Tuning a minibinder against a bacterial DUF4160 protein

The starting design is an 80-residue minibinder that rests its second and third helices against a loop and neighboring strands of its target, a bacterial DUF4160 domain-containing protein.

Target sequence: MPLIKRFANCQVRINLKDHAPPHFHVLMRDGKEALIELSGLEILQGNVPRRELSEVLQWAASNRNMLMNKFEELQK

Starting binder sequence: GPPPPPRPSAEEAEALLRRAAEEMERQLTPRERRVFREIARELLAVYARYLRRGPGPEQIAGYVKFFRLALRARLRRRLS

Folding the sequences together gives this model.
């Protein structure tokens, strides 16, 4: 699962050939994770703390086009 | 082996997602349904597009599952 961005306490990754609507994963070292849908940056599932999610979502809002392009590239 | 089935047409994709939304709506209170219908209208065209250009037919159930997850998440947020 390719790494897209590293934060202090978590990582953003996108699956290869996931075959789902554009989305990314937020993964913490302790095993907590969240599933974020790119259309509207909606939190679909997960238990990542609000602090880490807020940081990730602020960054994702500023990088939406790059994330969408990367997701589509990794599904090829 | 046989070729994989084609991706759904625009009409077929919309119908699959609309049916999923209708099934979820039946489990809601009247107040929840009004909010839900607005959410479903907003998401349906977007998700229908993803379904058409996404993976092949064997992954359609996964796409519909994501659509249901997105509907629930947005409804929960709107009602909180």
């Amino acid at each position: 699962m390719p790494l897209i961005k590293r934060f202090a306490n978590c990582q953003v990754r996108i699956n290869l050939k996931d075959h789902a609507p554009p989305h990314f994963h937020v993964l913490m070292r302790d095993g907590k994770e969240a599933l974020i849908e790119l259309s509207g940056l909606e939190i679909l599932q997960g238990n990542v703390p609000r602090r880490e999610l807020s940081e990730v979502l602020q960054w994702a809002a500023s990088n939406r086009n790059m994330l969408m392009n990367k997701f589509e590239e990794l599904q090829k | 082996g046989p070729p994989p089935p084609p991706r759904p047409s625009a009409e077929e994709a919309e119908a699959l997602l609309r049916r999923a939304a209708e099934e979820m709506e039946r489990q809601l209170t009247p107040r929840e349904r009004r909010v839900f219908r607005e959410i479903a209208r907003e998401l349906l065209a977007v998700y229908a597009r993803y379904l058409r250009r996404g993976p092949g037919p064997e992954q359609i159930a996964g796409y519909v599952k994501f659509f249901r997850l997105a509907l629930r998440a947005r409804l929960r947020r709107r009602l909180s």

Every structure here is computer-generated, and every effect on binding is predicted from those structures rather than measured.

The binder's Tyr47, Tyr50, Tyr63 and Phe66 gather around the target loop running from His19 to Pro22, with Gln59 alongside. Farther along the third helix, Leu69 lies against the target's Leu44 and Gln45. The binder's Arg74 forms salt bridges with target Glu37 and Glu42, while its Ala73 and Arg77 also meet Glu42. This design is the first baseline, and each variant is compared with the best design so far.

How does the Ile60Val variant bind compared with the baseline? It is predicted to bind about as well. The mutation trims one carbon from a third-helix side chain, and neither version keeps steady contact with the target. The baseline stays.

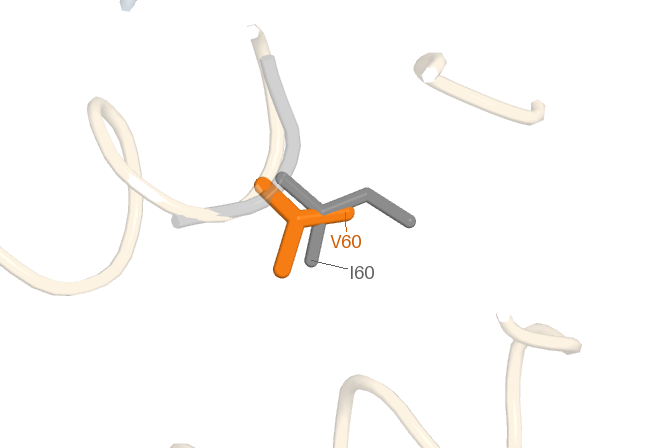
Ile60Val, with the old side chain in gray and the new in orange; target residues, blue in these close-ups, are too distant to appear here. Only one of the repeated predictions is pictured each time, with dashes for its possible hydrogen bonds; a bond that most other predictions lack is treated as absent in the text.

Suppose someone swaps in Tyr63Phe+Phe66Ser: is that an upgrade? No, the prediction is a large downgrade. In the baseline's third helix, Tyr63 covers target His19, Ala20 and Pro21 and hydrogen-bonds to the Ala20 backbone, while Phe66 nestles among target Ala20, Pro21, His23, Leu35 and Leu44. The variant cannot be placed reliably on the target. Losing a large ring from a mostly hydrophobic patch seems costly, but the missing tyrosine hydroxyl may matter too.

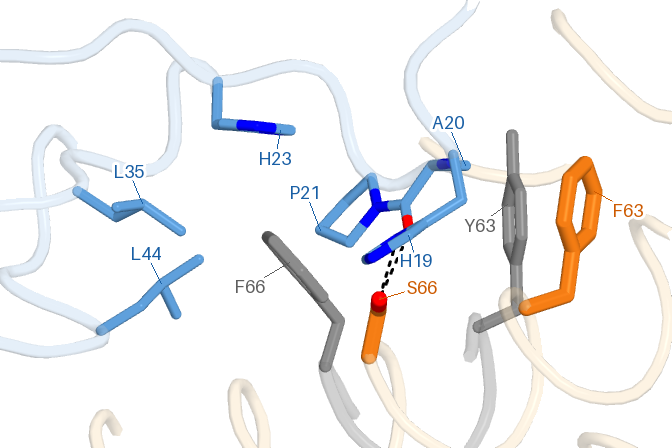
Tyr63Phe+Phe66Ser beside target His19, Ala20, Pro21, His23, Leu35 and Leu44.

True or false: Tyr50Ile boosts affinity? False; predicted affinity goes down. Tyr50, on the second helix, lies against the target's Pro21 and Pro22, and with isoleucine the binding arrangement becomes uncertain. Aromatic rings stack well on prolines, and a short, branched side chain probably cannot supply that flat surface.

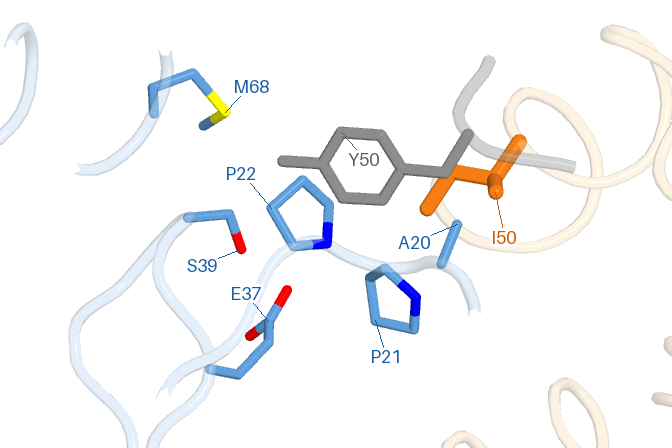
Tyr50Ile with nearby target residues, including Pro21, Pro22 and Glu37.

Does Val46Met+Pro55Leu hurt binding? No, modelled binding is essentially unchanged. Val46, on the second helix, only grazes target Ser39, and methionine finds no lasting partner. Loop position 55 has none either way. Elsewhere, binder Ala73 gains contact with target Leu44, while binder Arg53 loses its salt bridge to target Glu72. Neither mutation is kept.

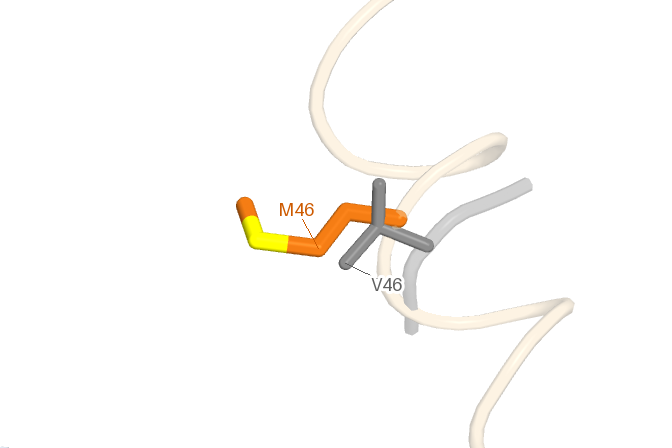
Val46Met, with the old binder laid onto the new pose and no target residue close enough to show.

Does Pro55Leu alone enhance binding? No, computed binding stays about the same. Neither residue engages the target from this binder loop, which appears to tolerate losing proline's rigid ring. The starting design remains the baseline.

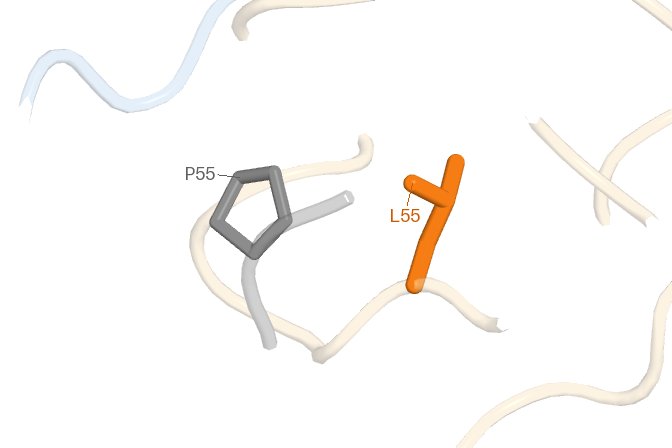
Pro55Leu, with the old binder overlaid on the new pose and no target residue in range.

Suppose Gly62Gln is present: does this become a poorer binder? No, it is predicted to be a much better one. Gly62, on the third helix, has no side chain to offer, whereas glutamine reaches the target's Ala20. Binder Arg74 also gains a hydrogen bond to target Ser39. The added contact plausibly helps, as may glutamine's greater tendency to form a helix. This variant becomes the baseline.

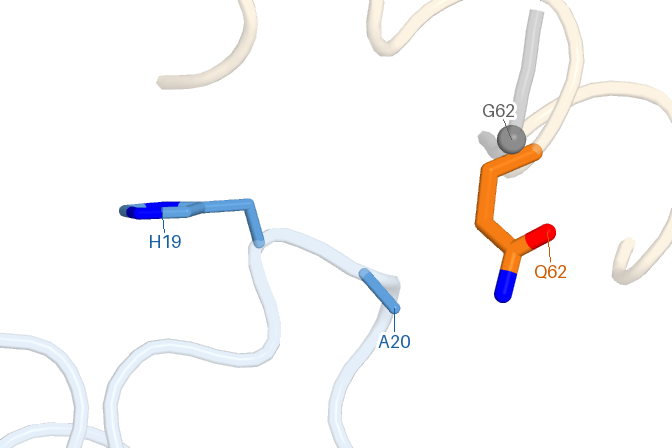
Gly62Gln next to target His19 and Ala20.

How does Pro8Tyr+Ile39Val compare with that baseline? It is predicted to bind more tightly. Neither position 8, in the binder's opening loop, nor position 39, on its second helix, holds a target contact before or after. Binder Gln62 now touches target His19 as well, hinting at an indirect adjustment, but the contacts do not reveal which mutation is responsible. Both join Gly62Gln in the baseline.

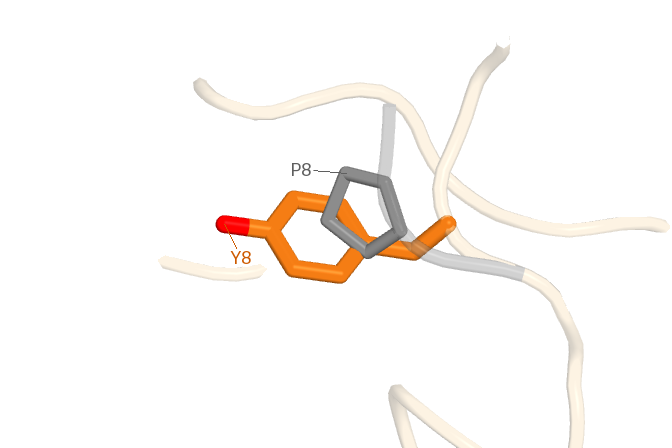
Pro8Tyr, with the old binder superimposed on the new pose and no target residue near enough to draw.

Would swapping in Tyr50Met+Gly56Ser be an upgrade? No, it is a large predicted downgrade. Where tyrosine rests on the target's Pro21 and Pro22, methionine only brushes Pro22 and Glu37, again suggesting that the ring matters. Binder loop position 56 stays off the target, though replacing its glycine could add a cost of its own.

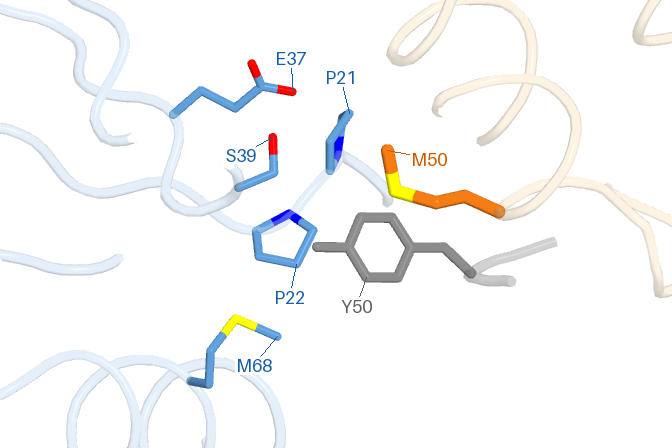
Tyr50Met among target Pro21, Pro22, Glu37, Ser39 and Met68.

True or false: Ala48Ser raises affinity? False; expected affinity stays about level. This second-helix position makes no steady target contact with either residue, so the added hydroxyl seems to have little to do. The mutation is not carried forward.

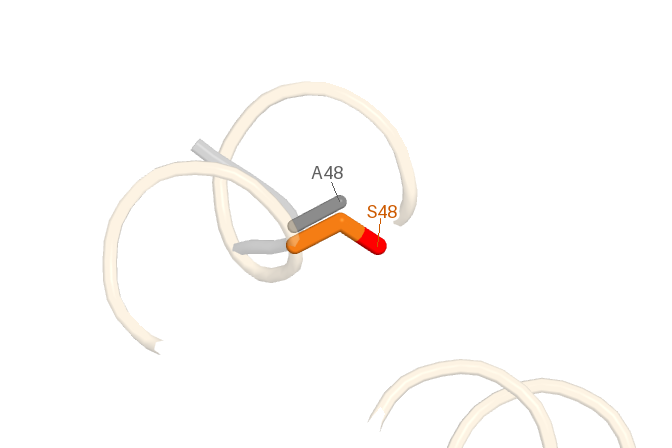
Ala48Ser, with no target residue close enough to appear.

Does Leu51Ile+Gln59Glu hurt binding? Yes, it is predicted to hurt badly. Position 51, on the second helix, stays clear of the target, and position 59, on the third, touches target His19 as either residue. Other contacts shift, however. Binder Tyr47 loses its packing and hydrogen bond with target Glu37. Binder Gln62 trades target Ala20 for hydrogen bonds to Asp18 and the His19 backbone, while binder Tyr50 picks up Ala20. The gains apparently fail to cover the losses, and either mutation could be the cause.

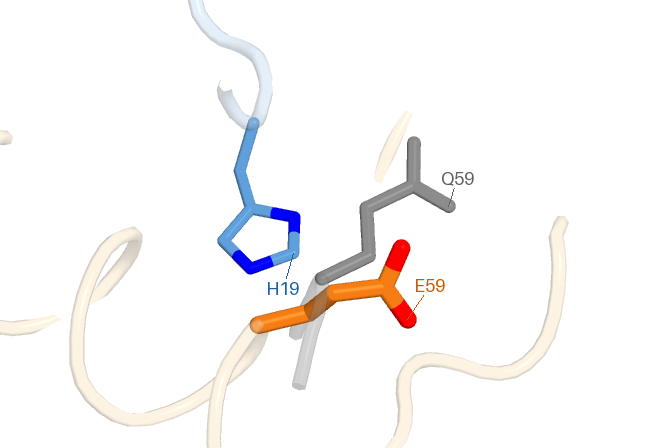
Gln59Glu beside target His19.

Does the Ala73Asn variant enhance binding? No, it sharply reduces predicted binding. Like alanine, asparagine sits against target Glu42 from the third helix, and it even adds a hydrogen bond to the backbone of target Ile43. The contacts do not explain the drop. Perhaps fitting a larger polar group here, and stripping away its water, costs more than the bond repays.

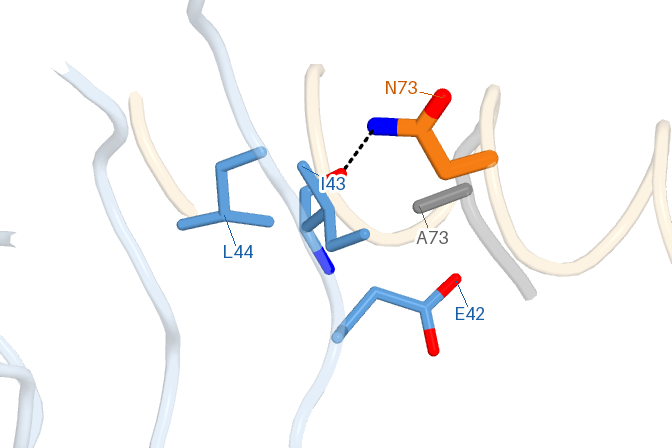
Ala73Asn with target Glu42, Ile43 and Leu44.

With Leu43Asn+Arg77Asn, would this be a poorer binder? Yes, a much poorer one, by prediction. On the third helix, Arg77's salt bridge to target Glu42 becomes a hydrogen bond from a neutral side chain. On the second, position 43 loses its faint touch on target Ser39. Binder Ala73 also lets go of Glu42, and binder Arg74 loses its bond to Ser39. Binder Glu58 and Gln62 gain hydrogen bonds to the target's loop, apparently not enough to compensate. The lost charge pairing is a likely contributor, though it is not tested alone.

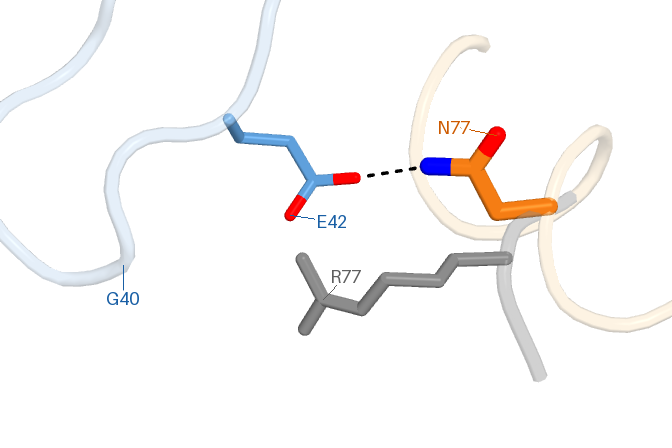
Arg77Asn near target Gly40 and Glu42.

How does Pro6Arg+Val46Pro bind relative to the baseline? It is expected to bind more weakly. Loop position 6 contacts no target residue in either form, and position 46 gives up its slight contact with target Ser39. Binder Ala73 again leaves target Glu42, and binder Arg74 loses its Ser39 hydrogen bond. Proline may distort the second helix in a way methionine does not, although Pro6Arg cannot be ruled out.

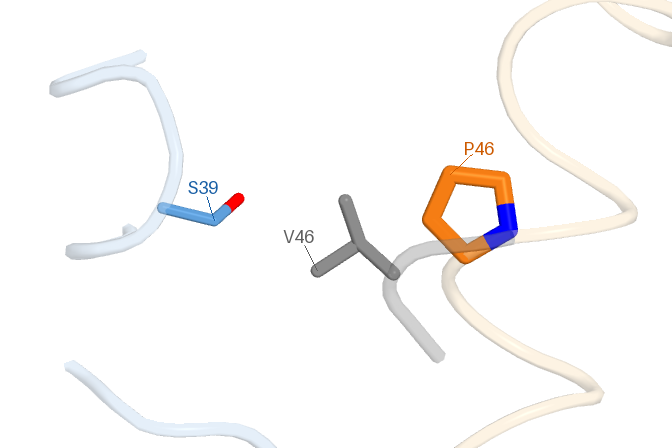
Val46Pro beside target Ser39.

Suppose someone swaps in Arg74Lys: is that an upgrade? No, it is a steep computed downgrade. Lysine keeps this third-helix position's packing and salt bridge with target Glu42 but lacks the hydrogen bond to target Ser39. Charge alone seems insufficient: arginine's broad guanidinium group can serve several partners in a way lysine's compact tip may not.

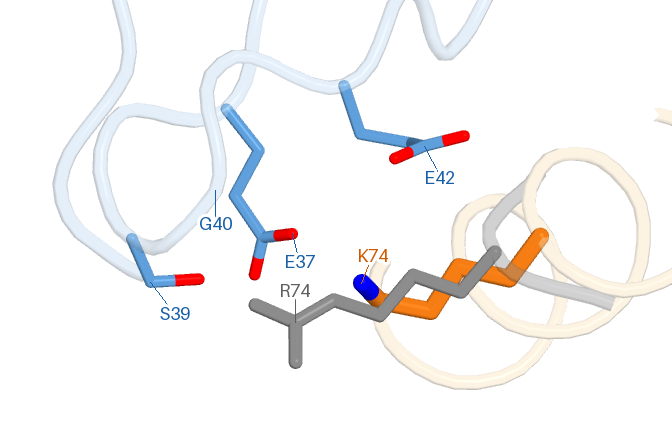
Arg74Lys among target Glu37, Ser39, Gly40 and Glu42.

True or false: Pro55Leu+Gly56Ser boosts affinity? False; modelled affinity falls. Neither loop position has a steady target contact before or after, so the contacts offer no explanation. Since Pro55Leu is neutral in the starting design, suspicion falls on Gly56Ser or the combination. Glycine may allow a turn that positions the two contacting helices.

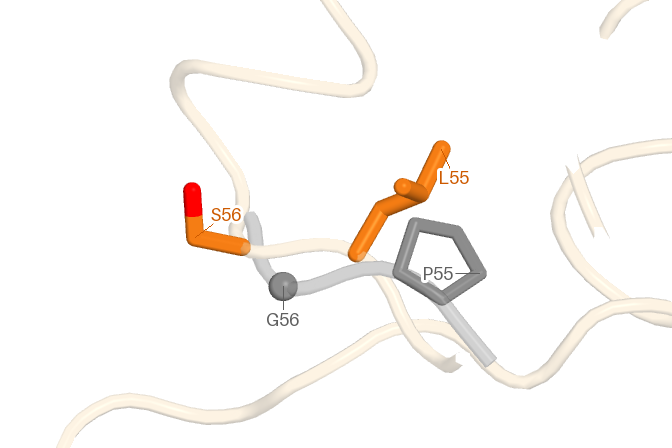
Pro55Leu+Gly56Ser, with no target residue near enough to show.

Does Tyr50Val+Arg76Ile hurt binding? Yes, predicted binding suffers greatly. Valine loses tyrosine's hold on target Pro21 and Pro22, and third-helix position 76 loses a glancing contact with target Ile43. Binder Gln62 gains a bond to the target's Asp18 backbone, while binder Arg74 loses its bond to target Ser39. The result fits a need for the ring at position 50, though both mutations may contribute.

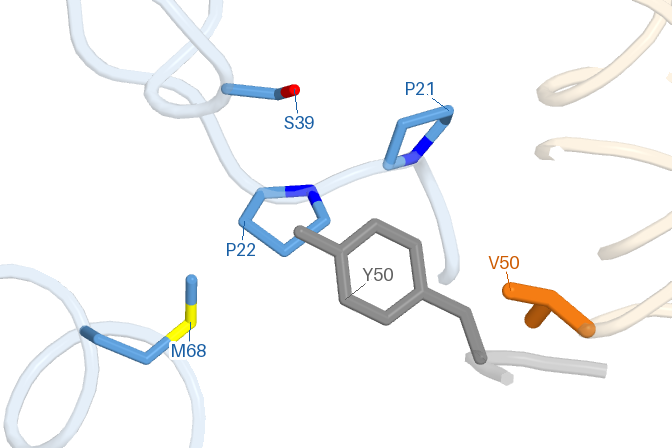
Tyr50Val with target Pro21, Pro22, Ser39 and Met68.

Does the Arg74Leu variant enhance binding? No, it greatly reduces computed binding. Leucine still touches target Glu42 but can form neither the salt bridge to it nor the hydrogen bond to target Ser39. Binder Tyr47 also parts from target Glu37, and binder Ala73 from Glu42. A hydrophobic side chain appears poorly matched to this acidic patch, and the baseline stays.

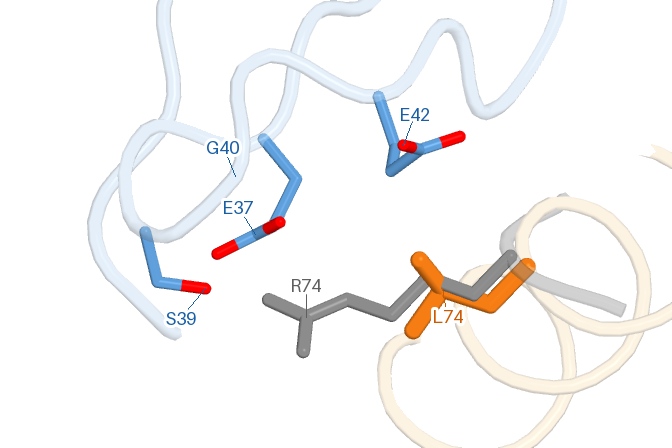
Arg74Leu among target Glu37, Ser39, Gly40 and Glu42.

The best design overall carries Pro8Tyr+Ile39Val+Gly62Gln. Its interface is modelled with confidence, and it is predicted to bind far better than the starting design.

Final binder sequence: GPPPPPRYSAEEAEALLRRAAEEMERQLTPRERRVFREVARELLAVYARYLRRGPGPEQIAQYVKFFRLALRARLRRRLS

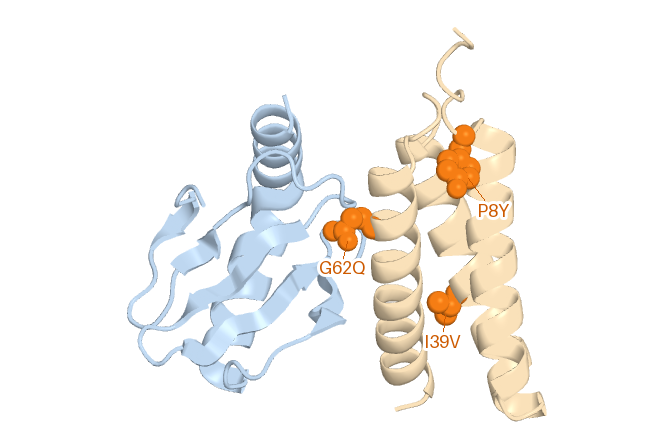
The whole final complex, with the target in pale blue, the binder in pale orange and the Pro8Tyr+Ile39Val+Gly62Gln side chains as orange spheres.

The predictions favor a binder that surrounds the target's His19 to Pro22 loop with aromatic rings: Tyr47, which also bonds to target Glu37, Tyr50 on the prolines, Tyr63, and Phe66, which extends to the target's leucines beside binder Leu69. Glutamines at binder positions 59 and 62 line the same loop, and Gln62 provides the clearest single gain. At the target's Ser39 and Glu42, the predictions favor arginine at binder position 74, a small alanine at 73 and probably another arginine at 77. Binder Tyr8 and Val39 help as a pair, apparently indirectly.

The predictions disfavor removing the contacting rings, replacing Arg74 even with lysine, and putting asparagine at 73 despite its extra hydrogen bond. Paired mutations also suggest, less firmly, avoiding glutamate at binder position 59, proline within the second helix and the loss of Gly56 from the connecting loop.